# Nanobody mutations at the surface of signal peptidase I

The starting design is a 118-residue nanobody modelled against signal peptidase I from Paenibacillaceae, which it meets mainly through its CDR3 loop.

Target sequence: MNAISALLILLTVLFGNPTEKTFIIDGPSMSPTINHGDRVMVNTELNDRIGKDDIIIFEQDDKSFCKRVIGIEGDHIETVGTQIRVNGKERYQSEAQIGKDTDITLQKDEFYVIGDNLDNSLDSRTYGPIKRSQIIGKVTSVMKMTNTNRIEEKRP

Starting nanobody: EVQLVESGGGLVQPGGSLRLSCTASGMISSIVIMGWYRQAPGNQRELAATITSGGSTFYADSVKGRFTISRDKNTVYLQMNSLKPEDTAVYYCHLIERLSDELLDEYWGQGTQVTVSS

Predicted starting complex, target first:
Amino acid sequence: MNAISALLILLTVLFGNPTEKTFIIDGPSMSPTINHGDRVMVNTELNDRIGKDDIIIFEQDDKSFCKRVIGIEGDHIETVGTQIRVNGKERYQSEAQIGKDTDITLQKDEFYVIGDNLDNSLDSRTYGPIKRSQIIGKVTSVMKMTNTNRIEEKRP
Amino acid sequence: EVQLVESGGGLVQPGGSLRLSCTASGMISSIVIMGWYRQAPGNQRELAATITSGGSTFYADSVKGRFTISRDKNTVYLQMNSLKPEDTAVYYCHLIERLSDELLDEYWGQGTQVTVSS
């Protein structure tokens, strides 16, 4: 159990970072940014800062989701019909109204999340802001599906 | 959290048979697909066979009729008959787990070597 064993352990730690995890996206809610069958690399470091425009993996109602953060602590979010305003400015617009009209200012450790596919996403427009404690990690890269890493046809 | 443990690899003569097995431990009950991939030296990893939670199977053309995939709970098997030198590869167990309507989790085994040579 000497210098060689310590080096091997260190190399394992450097290559096998336990704060990295891969998920497969099965659904349209982040299209076209992340499509069905794509893999995402996720940094699960609990102290990592989560900011606006980050894509995150989180738990809601005992299920895991992948969405974009559009609001953080102090941001004012208004949903009026099909329009979503952030700090008084229209940033997003769906084709149909999703969820009820809302008017909120995000509190400490609150995040407002939406899917990039605005009309086909179950997100904060329906279940409200999420808490930092629900966040599993932040997407750091997207790996597009190819024939060599294709899962068996997307509907079993 | 989920670990896949393969066994059953080895050295066999052309025309011989091997049976691979893979058991998922730490498993939750939401398995969508289990299967086997293989990678020969210098090649990309390719699908050999899969089985869905409902029991539907799929085989690559190169193994169809010679390989049979089956599943018993958290264990998947690959019966490999009429083995050829071109079947020589590392065989990896593969498992897809559903986390939600939108998200799947993917696990790979460490691989087991199958060598077909005289």
């Amino acid at each position: 159990m000497n210098a060689i064993s310590a080096l091997l352990i260190l190399l394992t730690v450097l290559f096998g970072n336990p704060t990295e995890k891969t998920f497969i996206i099965d659904g349209p809610s982040m299209s076209p940014t992340i499509n069905h069958g794509d893999r995402v690399m996720v940094n699960t470091e609990l102290n990592d800062r989560i900011g606006k425009d980050d894509i995150i993996i989180f738990e809601q109602d005992d299920k895991s989701f992948c969405k974009r953060v559009i609001g953080i602590e102090g941001d004012h979010i208004e949903t009026v019909g099909t329009q979503i305003r952030v700090n008084g400015k229209e940033r997003y617009q769906s084709e149909a109204q999703i969820g009820k009209d809302t008017d909120i200012t995000l509190q400490k450790d609150e995040f407002y999340v939406i899917g990039d596919n605005l009309d086909n996403s179950l997100d904060s427009r329906t279940y409200g802001p999420i808490k930092r404690s629900q966040i599993i990690g932040k997407v750091t890269s997207v790996m597009k599906m190819t024939n060599t890493n294709r899962i068996e046809e997307k509907r079993p | 959290e989920v670990q896949l443990v393969e066994s059953g690899g080895g050295l066999v003569q052309p025309g011989g048979s091997l049976r691979l097995s893979c058991t998922a431990s730490g498993m939750i009950s939401s398995i969508v697909i289990m299967g086997w991939y293989r990678q020969a030296p210098g090649n990309q990893r390719e699908l050999a066979a899969t089985i869905t939670s409902g029991g539907s199977t799929f085989y690559a053309d190169s193994v169809k009729g010679r390989f049979t995939i089956s599943r018993d709970k958290n264990t998947v098997y690959l019966q490999m008959n009429s083995l050829k030198p071109e079947d020589t590869a590392v065989y990896y167990c593969h498992l897809i787990e559903r986390l939600s309507d939108e998200l799947l989790d993917e696990y790979w085994g460490q691989g087991t070597q199958v060598t077909v040579s005289s």

Numbering is sequential along each chain, not by an antibody scheme. Binder E102 and L104 form backbone hydrogen bonds with target D26 and I24, while binder L99 and L103 rest against target F23. Around them, salt bridges join binder R98, E102, D105 and E106 to target D26, K67, K21 and R39, respectively.

All structures and binding changes here come from computation, not experiment. Each trial mutates the best design so far, called the parent.

## Trial 1: L99T

What does threonine do at this CDR3 position?

L99T lowers predicted affinity. The leucine lies against target F23, whereas the mutant cannot be placed reliably. Threonine is probably too short and polar to cover that aromatic ring.

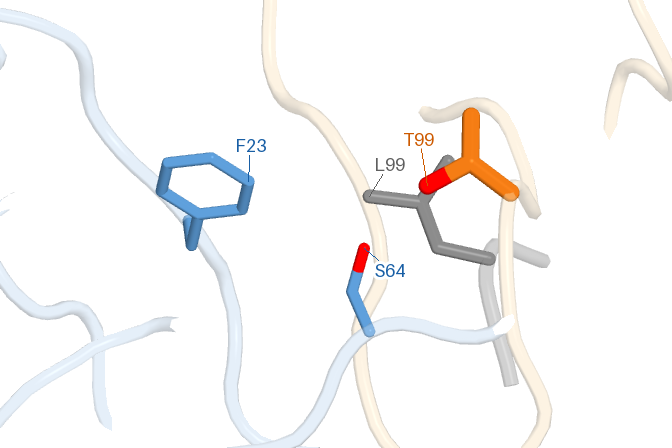
L99T near target F23 and S64, with the old side chain gray, the new one orange and target residues blue. Here and below, any dashes link polar atoms that lie close in one sampled model; the description keeps to bonds found in a majority of the models.

## Trial 2: D105W

How does tryptophan fare in place of this CDR3 aspartate?

The calculation disfavors D105W. The parent has a salt bridge to target K21, and the mutant has no dependable pose. Lost charge or added bulk could be responsible, and this trial alone cannot separate them.

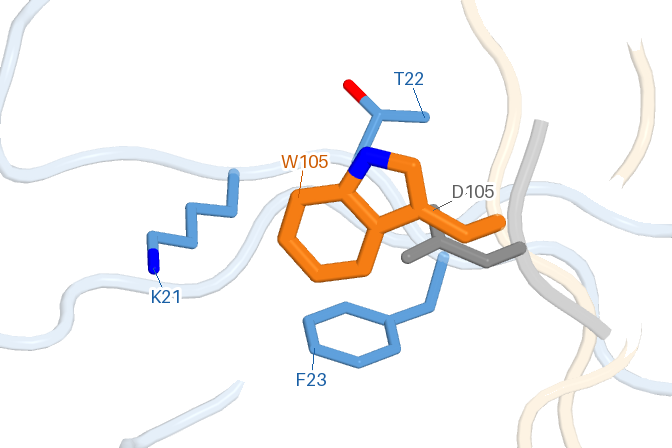
D105W beside target K21, T22 and F23.

## Trial 3: E106D

Does it matter if this CDR3 acid is one carbon shorter?

E106D is predicted to bind worse. Glutamate touches target I24 and pairs with target R39, while the aspartate variant's placement is uncertain. Since the charge is unchanged, reach seems to matter.

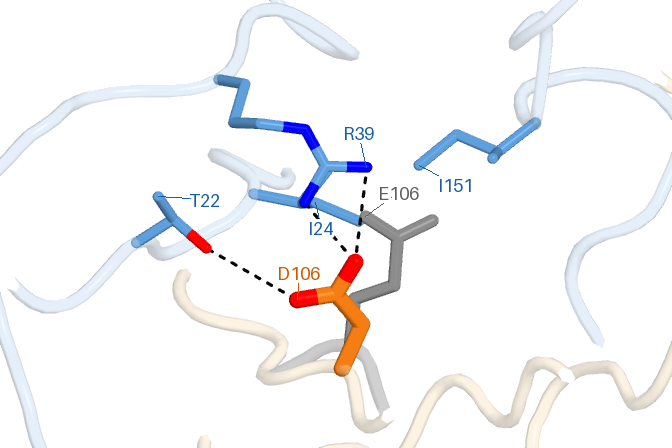
E106D with target T22, I24 and R39.

## Trial 4: F58K

What follows when a CDR2 phenylalanine becomes lysine?

Predicted affinity is higher with F58K, which is carried forward. Phenylalanine leans on target E152, but lysine makes no consistent contact in this model, so contacts do not explain the gain. A positive charge may simply suit the acidic neighborhood of target E152 and E153.

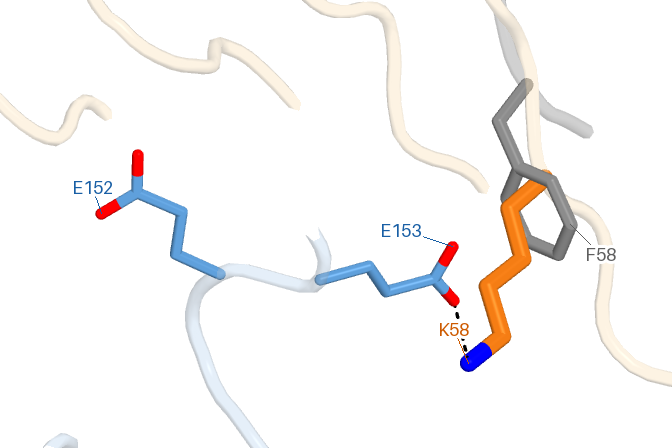
F58K near target E152 and E153.

## Trial 5: L103I

What happens when this CDR3 leucine is exchanged for its isomer?

L103I leaves predicted affinity about the same, and the parent keeps leucine. Both side chains touch target F23 and S64, with isoleucine trading target I57 for F65. The largely hydrophobic patch appears to accept either shape.

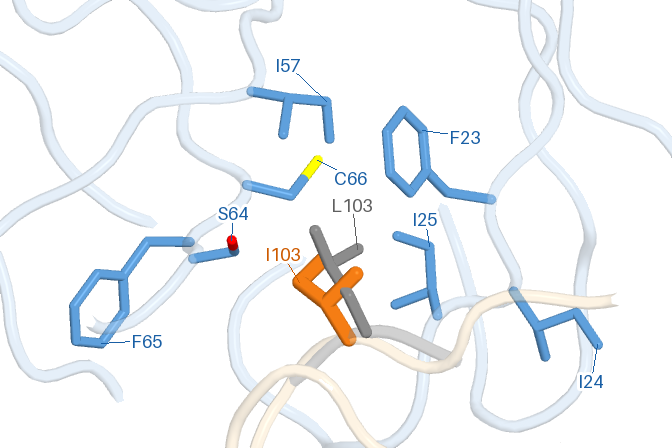
L103I among target F23, I57, S64 and F65.

## Trial 6: S100Q

How does a longer polar side chain fare here in CDR3?

S100Q is predicted to bind far worse. Serine sits against target S64 and hydrogen-bonds to its backbone, whereas glutamine yields no trustworthy pose. Such a close approach probably requires a small residue.

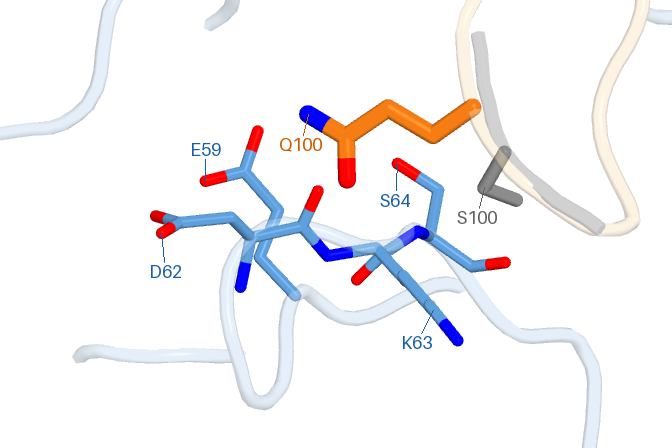
S100Q near target D62, K63 and S64.

## Trial 7: L104F

What does an aromatic ring do at this CDR3 position?

The calculation strongly disfavors L104F. Leucine fits against target I24 and D26 while its backbone bonds to I24. The mutant's position is unresolved, but phenylalanine is also hydrophobic, so size or shape is the likely problem.

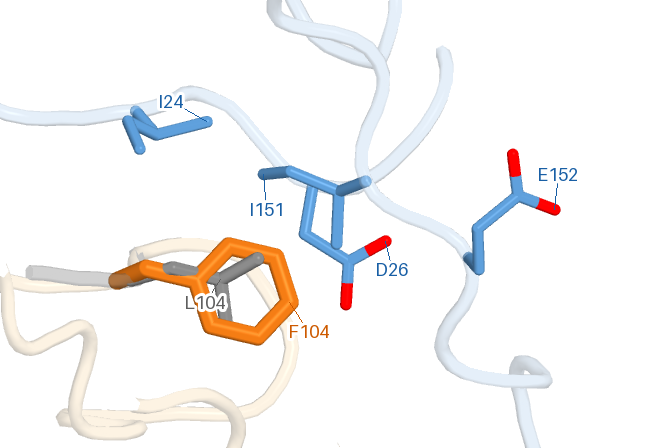
L104F with target I24 and D26.

## Trial 8: L104G

What if the same side chain is removed altogether?

Predicted affinity is much lower with L104G, and no reliable arrangement emerges. Glycine could in principle keep the backbone bond to target I24, but it offers no side-chain packing and may loosen the loop.

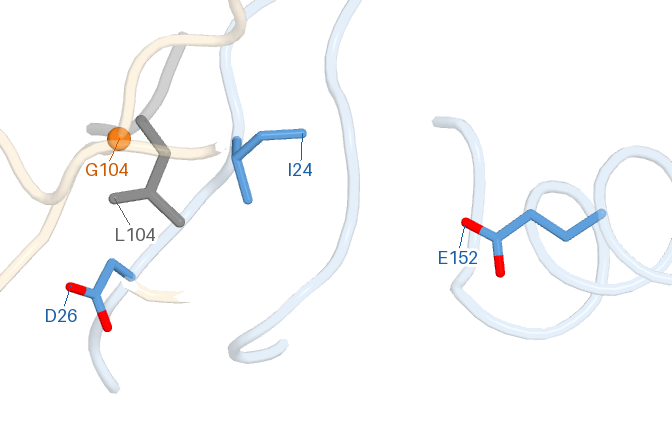
L104G beside target I24 and D26.

## Trial 9: L104D

How does aspartate, branched like leucine, compare?

L104D is predicted to bind far worse, with no well-defined pose. It would put a negative charge where leucine meets the target's nonpolar I24 and acidic D26, plausibly suiting neither.

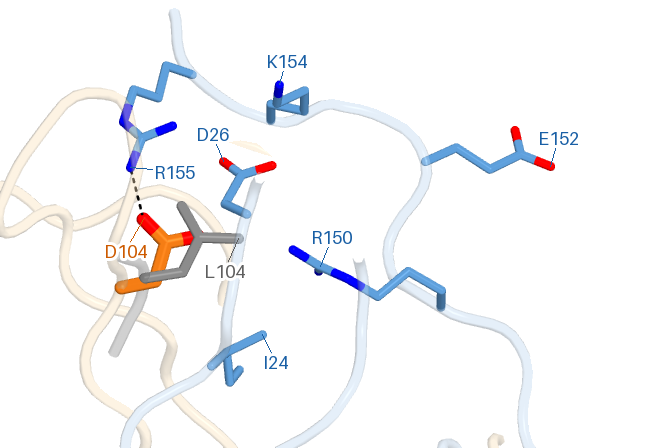
L104D with target I24, D26 and R155.

## Trial 10: E102W

What comes of replacing this CDR3 glutamate with tryptophan?

E102W sharply lowers predicted affinity. Besides its backbone bond to target D26, glutamate hydrogen-bonds to S29, lies against F65 and pairs with K67 on the target. The mutant cannot be positioned with confidence, probably because a bulky, neutral ring cannot reproduce this polar network.

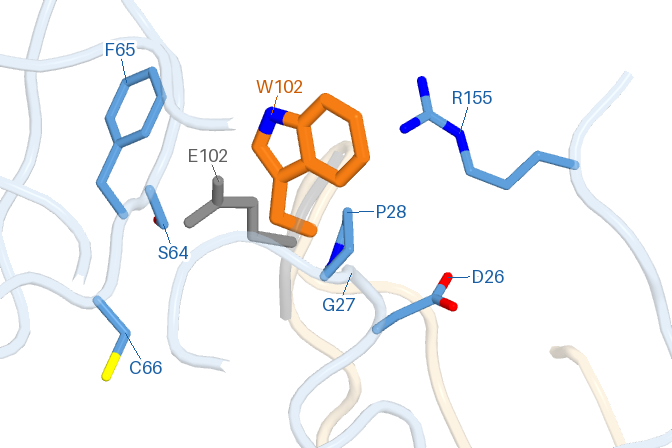
E102W near target D26, G27 and F65.

## Trial 11: L104E

How does glutamate compare with leucine in CDR3?

L104E is heavily disfavored by the calculation. No dependable pose replaces leucine's fit against target I24 and D26. Together with phenylalanine, glycine and aspartate, this suggests that the site needs a nonpolar side chain of about leucine's size.

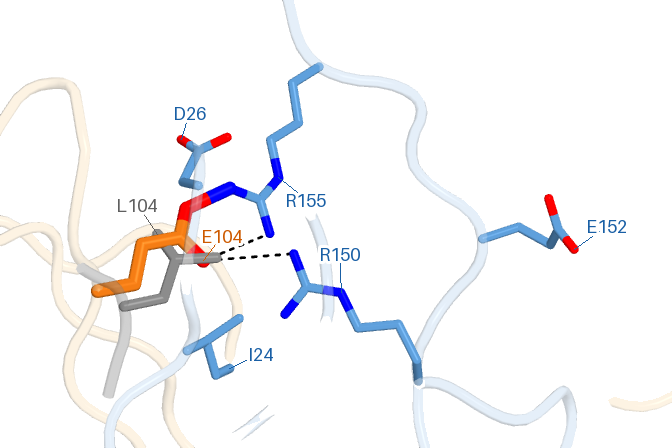
L104E with target I24, D26 and R150.

## Trial 12: D105A

What happens when this CDR3 aspartate is trimmed to alanine?

D105A is predicted to bind far better and joins F58K in the parent. The salt bridge to target K21 disappears, and alanine settles against target F23. New backbone hydrogen bonds link binder L99 to target S64 and binder E106 to target T22, while binder S100 shifts its packing from target S64 to F65.

A small nonpolar residue seems to let the loop lie closer along the target's strands. Tryptophan also removes the charge, so its lower predicted affinity likely reflects bulk.

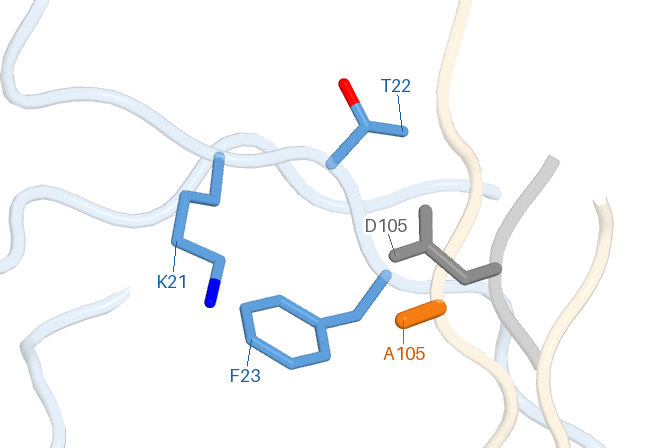
D105A beside target K21, T22 and F23.

## Trial 13: V32N

What does asparagine do in place of this CDR1 valine?

The calculation favors V32N, so it enters the parent. Valine has no persistent target contact, and asparagine only grazes target P156. However, the pose shifts, bringing binder I31 against target P156 and binder I33 against target R155 and P156. The benefit may therefore be indirect, arising as these neighbors meet the target's C-terminal tail.

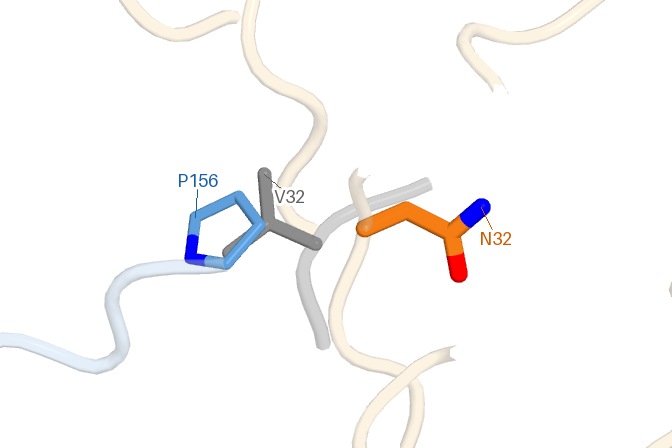
V32N near target P156, with the old binder laid onto the new pose.

## Trial 14: R98Y

How does tyrosine compare with this CDR3 arginine?

Predicted affinity is lower with R98Y. Tyrosine keeps arginine's contact with target P156 and adds target R155, but gives up the salt bridge to target D26. Elsewhere, the binder gains contacts with target E153 and T148 and loses others, including binder E1 with target K21 and binder I96 with target I24. The missing D26 bridge is a plausible cause, though the wider rearrangement may contribute.

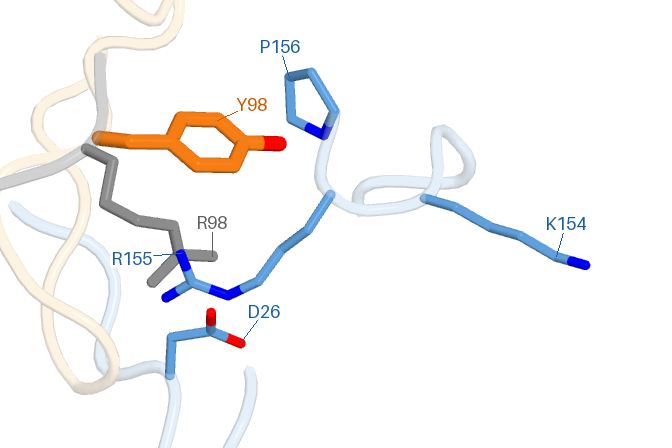
R98Y with target D26, R155 and P156.

## Trial 15: H94E

What follows when histidine at the base of CDR3 becomes glutamate?

H94E is predicted to bind much worse. Histidine has no lasting target contact, whereas glutamate forms a salt bridge with target R39. Yet the pose shifts, and binder I31, I33 and I96 all lose touch with target P156. The new charge pair apparently fails to repay the lost packing.

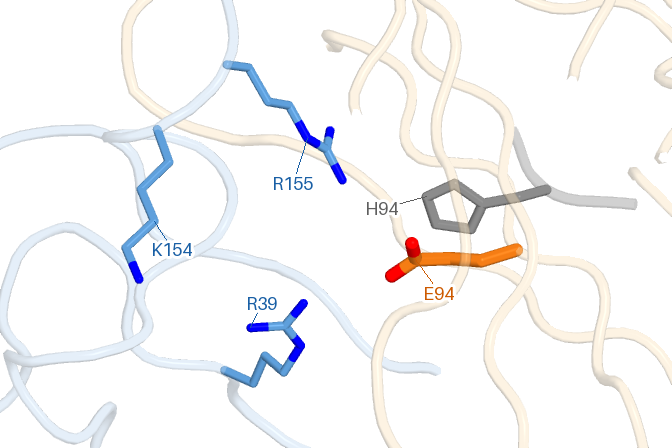
H94E near target R39, K154 and R155.

## The design with V32N, F58K and D105A

The best design overall carries these three mutations. It is predicted to bind far better than the start, and its interface is modelled with confidence.

Final nanobody: EVQLVESGGGLVQPGGSLRLSCTASGMISSINIMGWYRQAPGNQRELAATITSGGSTKYADSVKGRFTISRDKNTVYLQMNSLKPEDTAVYYCHLIERLSDELLAEYWGQGTQVTVSS

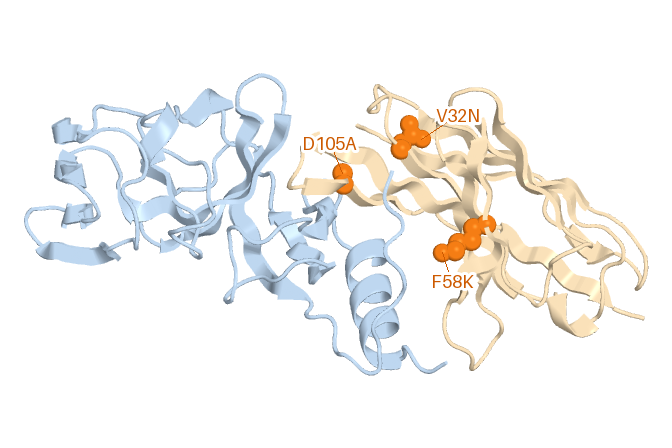
The final complex, with the target pale blue, the binder pale orange and side chains that differ from the start as orange spheres.

## What this target wants from a binder

The predictions favor a CDR3 whose backbone hydrogen-bonds to target T22, I24, D26 and S64, supported by well-sized nonpolar side chains. On the binder, that means leucine at 99, leucine or isoleucine at 103 and a small alanine at 105 around target F23, plus leucine at 104 against target I24.

The favored polar residues are a compact S100 for the backbone of target S64, E102 for target S29 and K67, full-length E106 for target R39, and R98 for target D26. Near the target's tail, the calculation prefers binder N32 and K58. In the final model, that lysine touches target E152, and binder I31, I33 and I96 gather around target P156.

The predictions argue against extra bulk at binder positions 100, 102, 104 and 105, glycine or acids at 104, and shorter side chains at 99 and 106. They also caution against valuing a salt bridge for its own sake, since those made by binder D105 and E94 appear to come at the expense of a closer fit.